User: The target is a bacterial BrnT family toxin. Where does this antibody Fv meet it?

Target: MAIGFEWDERKRASNERKHGVDLLRAARIFEGEVLEAPDRRRDYGEPRFIAIGLVGDDCFVLVWTPRNGRRRLISAWKGGRDERQIHQDRVSGRNPRDG

Starting design: VH: QVQLVQSGAEVKKPGSSVKVSCKASGGTLDRSGVSWVRQAPGQGLEWMGWIYSLVDYINYAQKFQGRVIITADESSNTAYMELNSLKSEDTAVYYCAKADYNEDSTVDYDDGSILAIWGQGTMVTVSS VL: DIVLTQTPLSLPVSLGDQASISCRSSQSLLDSKGNTYLHWYLQKPGQSPKLLIYKASNRYSGVPDRFSGSGSGTDFTLKISRVEAEDLGVYFCSQDYQVVGITFGAGTKLELK

Computed backbone of the complex, before any changes:
């Protein structure tokens, strides 16, 4: 069974105004292969993760935290050429340090 | 608007190492990559490598593979470039540079590698 | 590696002249979306490079309209309609056609006759 999602509807609306991205659409990256890393930008008082993946022709960056056995969606935005390349390199098994 | 401030000039002996810092102010490093570019005296520009710090993705130019280490510290908003086994031909000004966008806007993310913002440069002199 | 060849390497001018600088790429810099990944920088003496033109023809914020870029595929031109003293320095073209592997032309020095 796939891990479920949870979210705050006000945060979902805010994310769509700010970034033009619906958190629930971005969460569909987990239907395919994703690159994940810990979010080390600051001490949030909880573990946070950055996920990069594809939904159709779109690349999304998604911030989430584990909560109650689910992924709590925090924010998401569209990735560009950089994020697509990073995702492609990681999921293809290419060593990112060969460049 | 983001500004990049680099550490001061250094004089080094052959065989030693140098670590140059690049601190961002007025914005963050985490939504676009930071490139390192060097320029030997009277010469052109040479790209050394790049870090996308949000997911710790790093790529080095082949010429520097094995001698350069590029890192970032998200908590201090600072990127670093370390060059090891220095030779006299490594004498150059070292720059950090990045794209001009921020996390709060819907920008054309395909512009993420366009180097719009440059640090002031760090002169590294390698002499015996 | 994508090689960028700039001509001329030195361009002596008088103030008020039109100036034209060429950059040729070893391969096309045009992607399937119609974007062209060729950029122009000016480095004044003692300063960091400054972005002038991005994606072949777009002026960066604050760049005077006497600067224009043109070209497609492999051949690109930067023009200055009336050279001013503040325009003197070294001009570099650059490409980021692939996200990694950025390269630069050798530079064109714009200097007074």
């Amino acid at each position: 069974m796939a891990i479920g999602f949870e979210w705050d509807e006000r945060k979902r609306a805010s994310n769509e105004r700010k970034h033009g991205v619906d958190l629930l659409r971005a969460a569909r990256i987990f239907e395919g292969e994703v690159l994940e890393a810990p979010d080390r930008r600051r001490d949030y008082g909880e573990p946070r993760f950055i996920a990069i993946g594809l939904v159709g022709d779109d690349c999304f960056v998604l911030v989430w935290t584990p909560r109650n056995g689910r992924r709590r969606l925090i924010s998401a935005w569209k990735g560009g050429r950089d994020e697509r390349q990073i995702h492609q390199d990681r999921v293809s098994g290419r060593n990112p340090r060969d460049g | 608007q983001v500004q990049l401030v680099q550490s001061g000039a250094e004089v080094k002996k052959p065989g030693s190492s140098v670590k140059v810092s690049c601190k961002a102010s007025g914005g963050t490093l985490d939504r676009s990559g930071v490139s390192w570019v060097r320029q030997a005296p009277g010469q052109g520009l040479e790209w050394m490598g790049w870090i996308y710090s949000l997911v710790d993705y790093i790529n080095y130019a082949q010429k520097f593979q094995g001698r350069v280490i590029i890192t970032a510290d998200e908590s201090s908003n600072t990127a670093y470039m370390e060059l090891n086994s220095l030779k006299s031909e490594d004498t150059a000004v070292y720059y950090c540079a990045k794209a001009d966008y921020n996390e709060d806007s819907t920008v054309d993310y395909d512009d993420g590698s366009i180097l719009a913002i440059w640090g002031q440069g760090t002169m590294v002199t390698v002499s015996s | 590696d994508i090689v960028l060849t700039q001509t001329p390497l030195s361009l002596p001018v008088s103030l008020g002249d039109q100036a034209s600088i060429s950059c040729r790429s070893s391969q096309s810099l045009l992607d399937s979306k119609g974007n062209t990944y060729l950029h122009w920088y000016l480095q004044k003496p003692g300063q960091s490079p400054k972005l002038l033109i991005y994606k072949a023809s777009n002026r960066y914020s604050g760049v005077p309209d006497r600067f224009s870029g043109s070209g497609s595929g492999t051949d690109f031109t930067l023009k200055i309609s009336r050279v001013e003293a503040e325009d003197l320095g070294v001009y570099f073209c650059s490409q980021d056609y692939q996200v990694v592997g950025i390269t630069f032309g050798a530079g064109t020095k714009l200097e007074l006759k």

Model: The site combines a helix carrying Arg81, Asp82, Glu83, Ile86 and Asp89, hydrophobic strand residues including Ile50 and Trp77, and nearby loops. All structures and binding changes here are computed predictions, unconfirmed by measurement.

HC and LC mark the antibody's heavy and light chains; unmarked residues are the target's. Numbering runs sequentially along each chain.

User: Round 1 is HC Y52S with LC Y37E. HC Tyr52 hydrogen-bonds to Glu83 and touches Asp82 and Ile86; LC Tyr37 lies against Arg81. Tell me what this does to affinity.

Model: It lowers predicted affinity sharply. No reliable pose emerges. Losing two aromatic contacts may be responsible, but their effects cannot be separated.

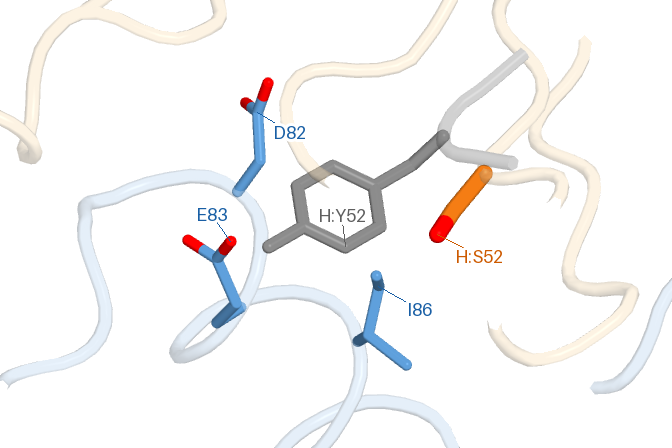
HC Y52S, with the old side chain gray, the new one orange, and target Asp82, Glu83 and Ile86 blue. The close-ups each come from a single predicted structure, whose polar contacts are dashed; the text counts only contacts that most of the models share.

User: Round 2 is HC G33N/L54Y/Y57K with LC V99Y. HC Gly33 grazes Asp82, HC Leu54 contacts Arg41, Ile50 and Trp77, HC Tyr57 meets Ile86 and Asp89, and LC Val99 touches Arg81, Asp82 and Gln85. Is affinity lost or gained?

Model: A large loss is predicted. The pose is too uncertain to blame any one substitution.

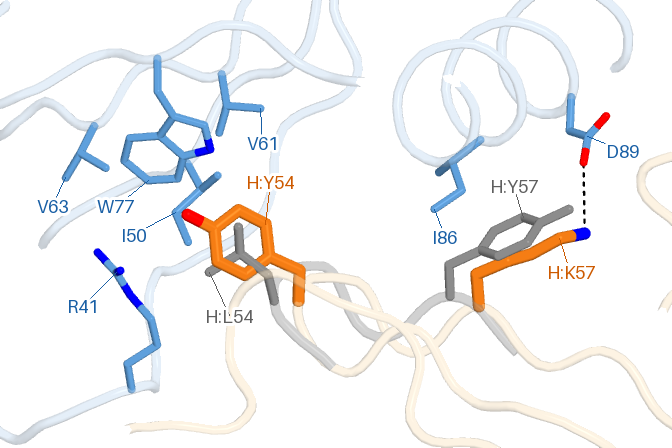
HC L54Y/Y57K with Arg41, Ile50, Trp77, Ile86 and Asp89.

User: Does round 3, HC G33P, at that CDR-H1 glycine beside Asp82, reduce affinity?

Model: Yes, predicted affinity decreases. Proline rests against Asp82, an added contact that does not explain the decline.

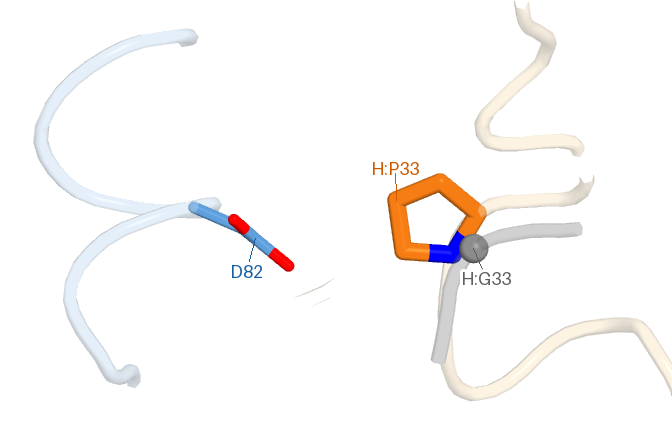
HC G33P with Asp82.

User: Round 4 is HC L54Y/Y57W/N59Q/Y109I. Besides the leucine and tyrosine from round 2, it replaces HC Asn59, touching Gly99, and HC Tyr109, touching Lys78. Is complex formation favoured or disfavoured?

Model: Strongly disfavoured in the prediction, with no dependable pose. Larger rings might crowd CDR-H2, though nothing isolates that.

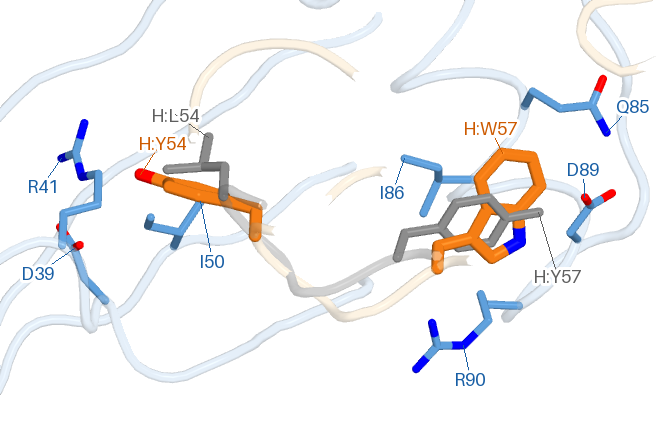
HC L54Y/Y57W with Arg41, Ile50, Ile86 and Asp89.

User: Round 5 is HC Y57L/I58W/N59S with LC Y97R. That HC stretch meets Ile86, Asp89 and Gly99 and brushes Arg97; the LC Tyr97 backbone hydrogen-bonds to Arg81. Is this affinity-enhancing or affinity-reducing?

Model: Expected to be strongly reducing. Without a trustworthy pose, the cause is unresolved.

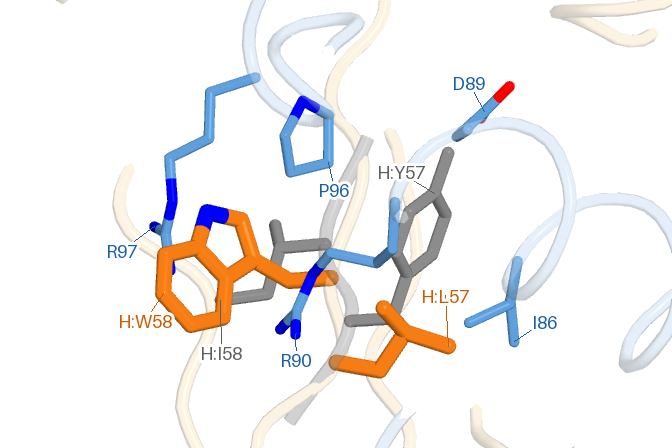
HC Y57L/I58W laid onto the baseline pose, with Ile86, Asp89, Pro96 and Arg97.

User: Round 6 is HC S113H, replacing a CDR-H3 serine that hydrogen-bonds to Asp82. Can it out-bind the baseline?

Model: Yes, it is predicted to, and it becomes the baseline. Histidine hydrogen-bonds to Asp82 through both side chain and backbone, and also presses against it. That fuller engagement probably helps. Elsewhere, HC Asp56 gains a salt bridge to Arg40.

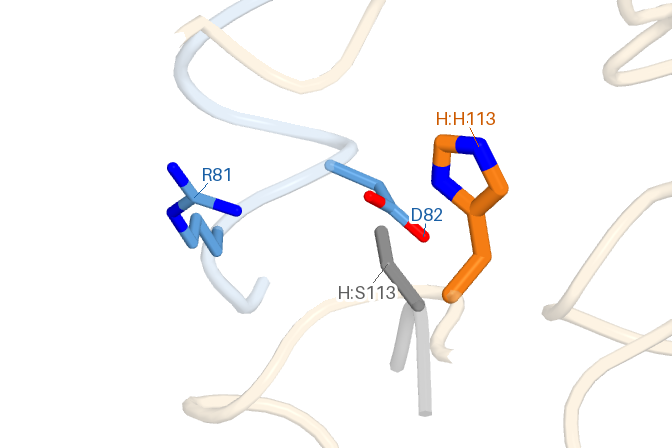
HC S113H with Arg81 and Asp82.

User: Round 7 is HC Y52V, replacing the CDR-H2 tyrosine against Glu83 and Ile86. What does it do to affinity?

Model: It greatly lowers modelled affinity. Valine keeps the Ile86 contact but loses Glu83, suggesting that tyrosine's reach and hydrogen-bonding hydroxyl matter.

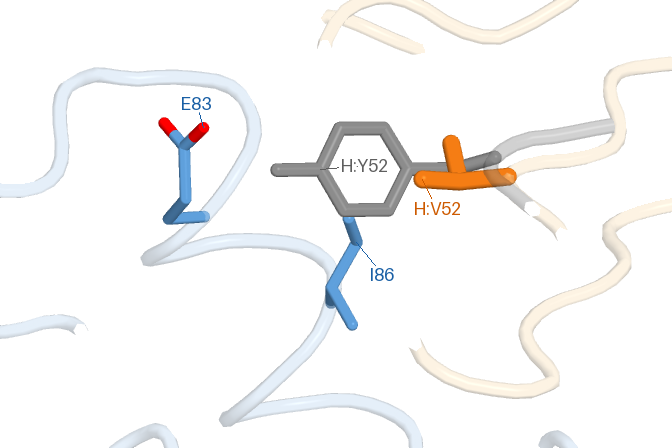
HC Y52V with Glu83 and Ile86.

User: Round 8 pairs HC G33P with LC V100T. Neither current residue has a steady target contact. Does the variant lose or gain affinity?

Model: It gains predicted affinity, and both substitutions join the baseline. The pose shifts: proline meets Asp82, threonine in CDR-L3 meets Gln85, and HC Trp50 leaves Asp82 and Ile86. Since proline alone hurts in round 3, its effect may depend on LC Thr100, HC His113 or both.

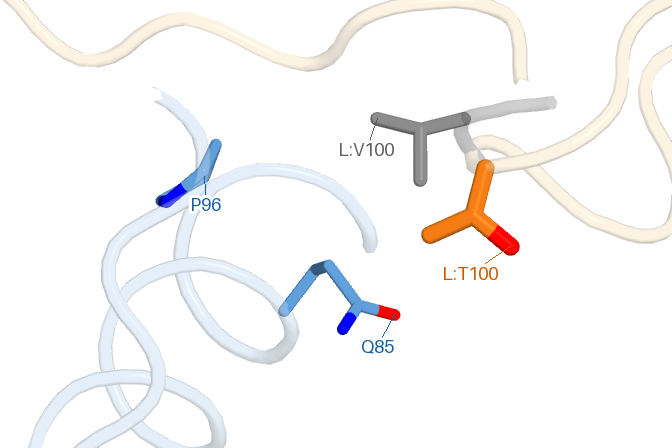
LC V100T with Gln85 and Pro96.

User: Round 9 is HC L54M/D56K with LC D96P/V99R. HC Leu54 touches Arg41, Ile50 and Trp77, while HC Asp56 now lacks a steady partner. LC Asp96 salt-bridges Arg81, and LC Val99 contacts Arg81 and Gln85. Does this reduce affinity?

Model: Yes, computed affinity falls steeply. In a shifted pose, methionine keeps only Ile50, lysine grazes Arg40 and arginine grazes Gln85. Proline retains a backbone hydrogen bond to Arg81 but no salt bridge. Poorer packing and added positive charge near target arginines plausibly contribute.

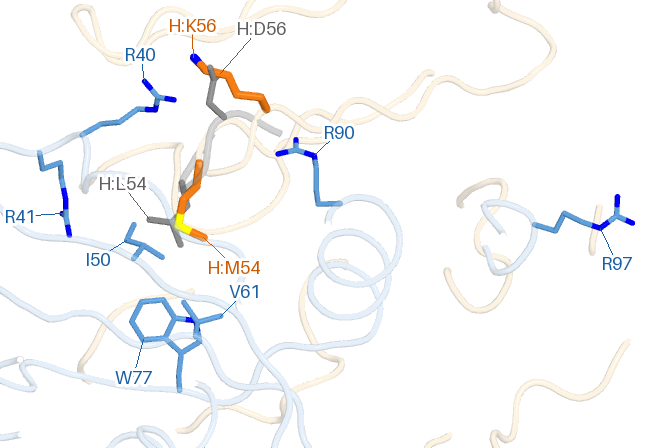
HC L54M/D56K with Arg40, Arg41, Ile50 and Trp77.

User: Round 10 is HC Y109P/H113S. The tyrosine touches Lys78, and the histidine holds Asp82. Is complex formation favoured or disfavoured?

Model: Predicted to be heavily disfavoured. Proline makes a backbone hydrogen bond with Arg81. Serine still hydrogen-bonds to Asp82, but neither it nor HC Pro33 packs there, and HC Val55 loses Leu35 and Ala37. This looser fit may be the cost.

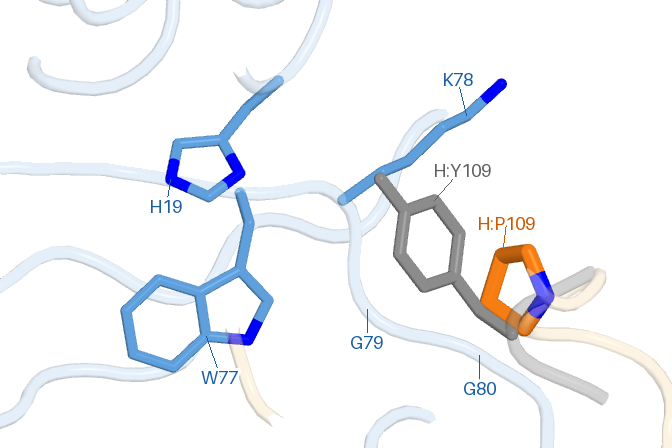
HC Y109P with His19, Trp77, Lys78, Gly79 and Gly80.

User: Round 11 is HC Y109P alone, replacing the ring against Lys78. Is it expected to enhance or reduce affinity?

Model: Expected to do neither, so the baseline stays. Proline settles against Gly79 and Gly80, apparently an even trade. That implicates HC H113S in round 10.

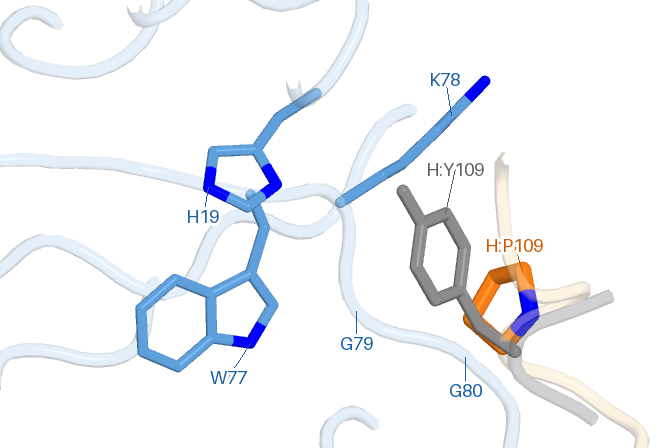
HC Y109P with Lys78, Gly79 and Gly80.

User: Round 12 is LC Y37G, at the CDR-L1 tyrosine against Arg81. Can it out-bind the baseline?

Model: No, its predicted affinity falls short. Glycine makes no steady contact, probably depriving Arg81 of a supporting aromatic surface.

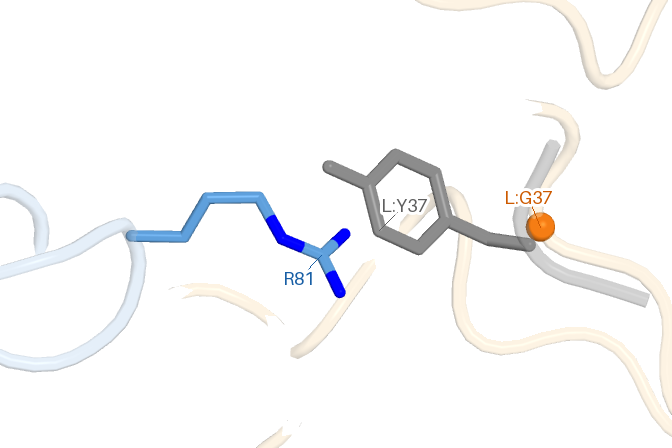
LC Y37G with Arg81.

User: Round 13 is HC Y109S/H113S, again changing the partners of Lys78 and Asp82. Tell me what happens to affinity.

Model: It drops steeply in the prediction. HC Ser109 bonds backbone to backbone with Arg81, and HC Ser113 hydrogen-bonds to Asp82 without histidine's packing. The parallel with round 10 suggests that losing histidine is the shared cause.

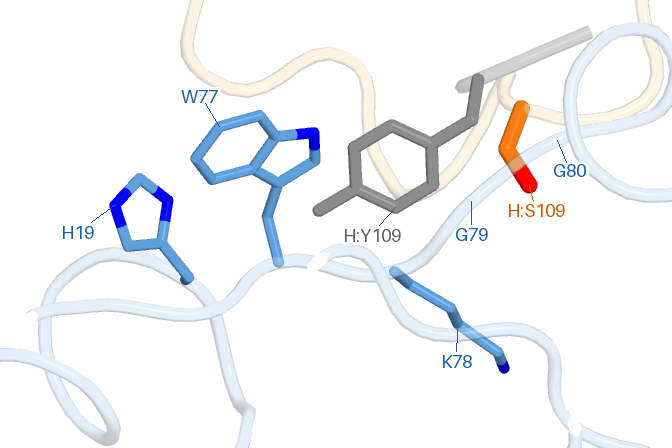
HC Y109S with Lys78, Gly79 and Gly80.

User: Round 14 is HC Y52F/Y57L/N59Q/Y109H. The first two tyrosines hydrogen-bond to Glu83 and Asp89 respectively, the third touches Lys78, and the asparagine has no steady contact. Is affinity lost or gained?

Model: A large loss is predicted, and the pose is unreliable. Removing both acid-binding hydroxyls could contribute, but neither is tested alone here.

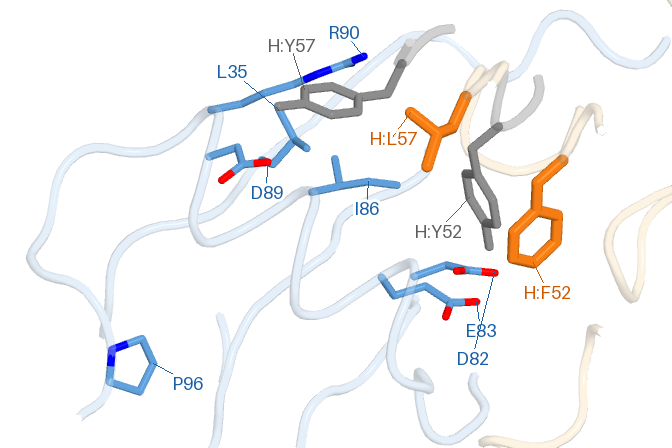
HC Y52F/Y57L with Glu83, Ile86, Asp89 and Pro96.

User: Round 15 is HC I58P/Y109P with LC Y37W/G101S. HC Ile58 brushes Pro96, HC Tyr109 touches Lys78, LC Tyr37 meets Arg81, and LC Gly101 has no steady contact. Does this reduce affinity?

Model: No, predicted affinity increases, and all four carry forward. HC Pro58 nestles against Pro96 and Arg97, and HC Pro109 against Gly79 and Gly80. LC Trp37 keeps the Arg81 contact, while LC Ser101 finds no steady partner. The HC Ile70 backbone also gains a hydrogen bond to Arg97. Closer packing on that loop and a broader ring beside Arg81 may help, but no single substitution can be credited.

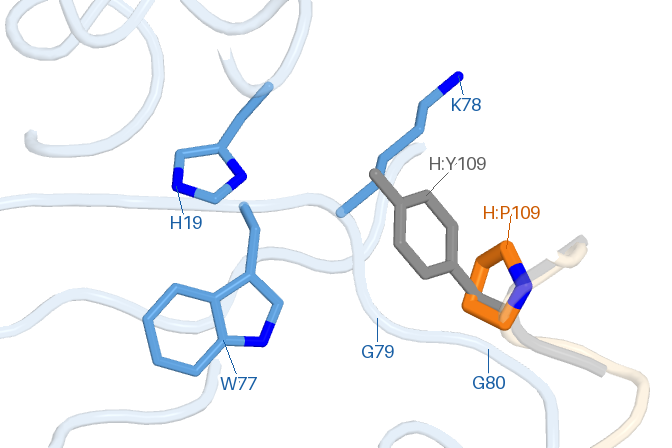
HC Y109P with Trp77, Lys78, Gly79 and Gly80.

User: Which design ranks highest, and what does this target want?

Model: The round 15 design, carrying HC G33P/I58P/Y109P/S113H and LC Y37W/V100T/G101S, is predicted to bind far better than the start.

Its sequence: VH: QVQLVQSGAEVKKPGSSVKVSCKASGGTLDRSPVSWVRQAPGQGLEWMGWIYSLVDYPNYAQKFQGRVIITADESSNTAYMELNSLKSEDTAVYYCAKADYNEDSTVDPDDGHILAIWGQGTMVTVSS VL: DIVLTQTPLSLPVSLGDQASISCRSSQSLLDSKGNTWLHWYLQKPGQSPKLLIYKASNRYSGVPDRFSGSGSGTDFTLKISRVEAEDLGVYFCSQDYQVTSITFGAGTKLELK

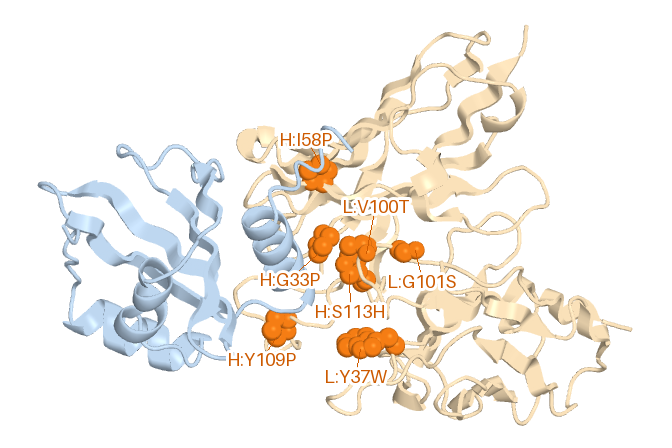
The final complex, target pale blue and binder pale orange, with side chains that differ from the start as orange spheres.

The predictions favour a close grip on the helix. Its acids take hydrogen-bonding rings: HC His113 at Asp82, HC Tyr52 at Glu83 and HC Tyr57 at Asp89. Arg81 sits among an aromatic at LC position 37, a salt bridge from LC Asp96, and contacts from HC Asp110 and LC Val99. Aliphatic HC Leu54 and HC Val55 cover the hydrophobic strands, and HC Asp30 pairs with Arg41.

Single substitutions support HC His113, HC Tyr52 and the LC ring most directly, so the predictions argue against shrinking them. HC position 109 tolerates proline, while prolines at HC positions 33 and 58 accompany gains only in combinations. Replacing HC Leu54 or HC Tyr57, or adding positive charge near Arg81, also looks unfavourable, though that evidence comes only from grouped substitutions.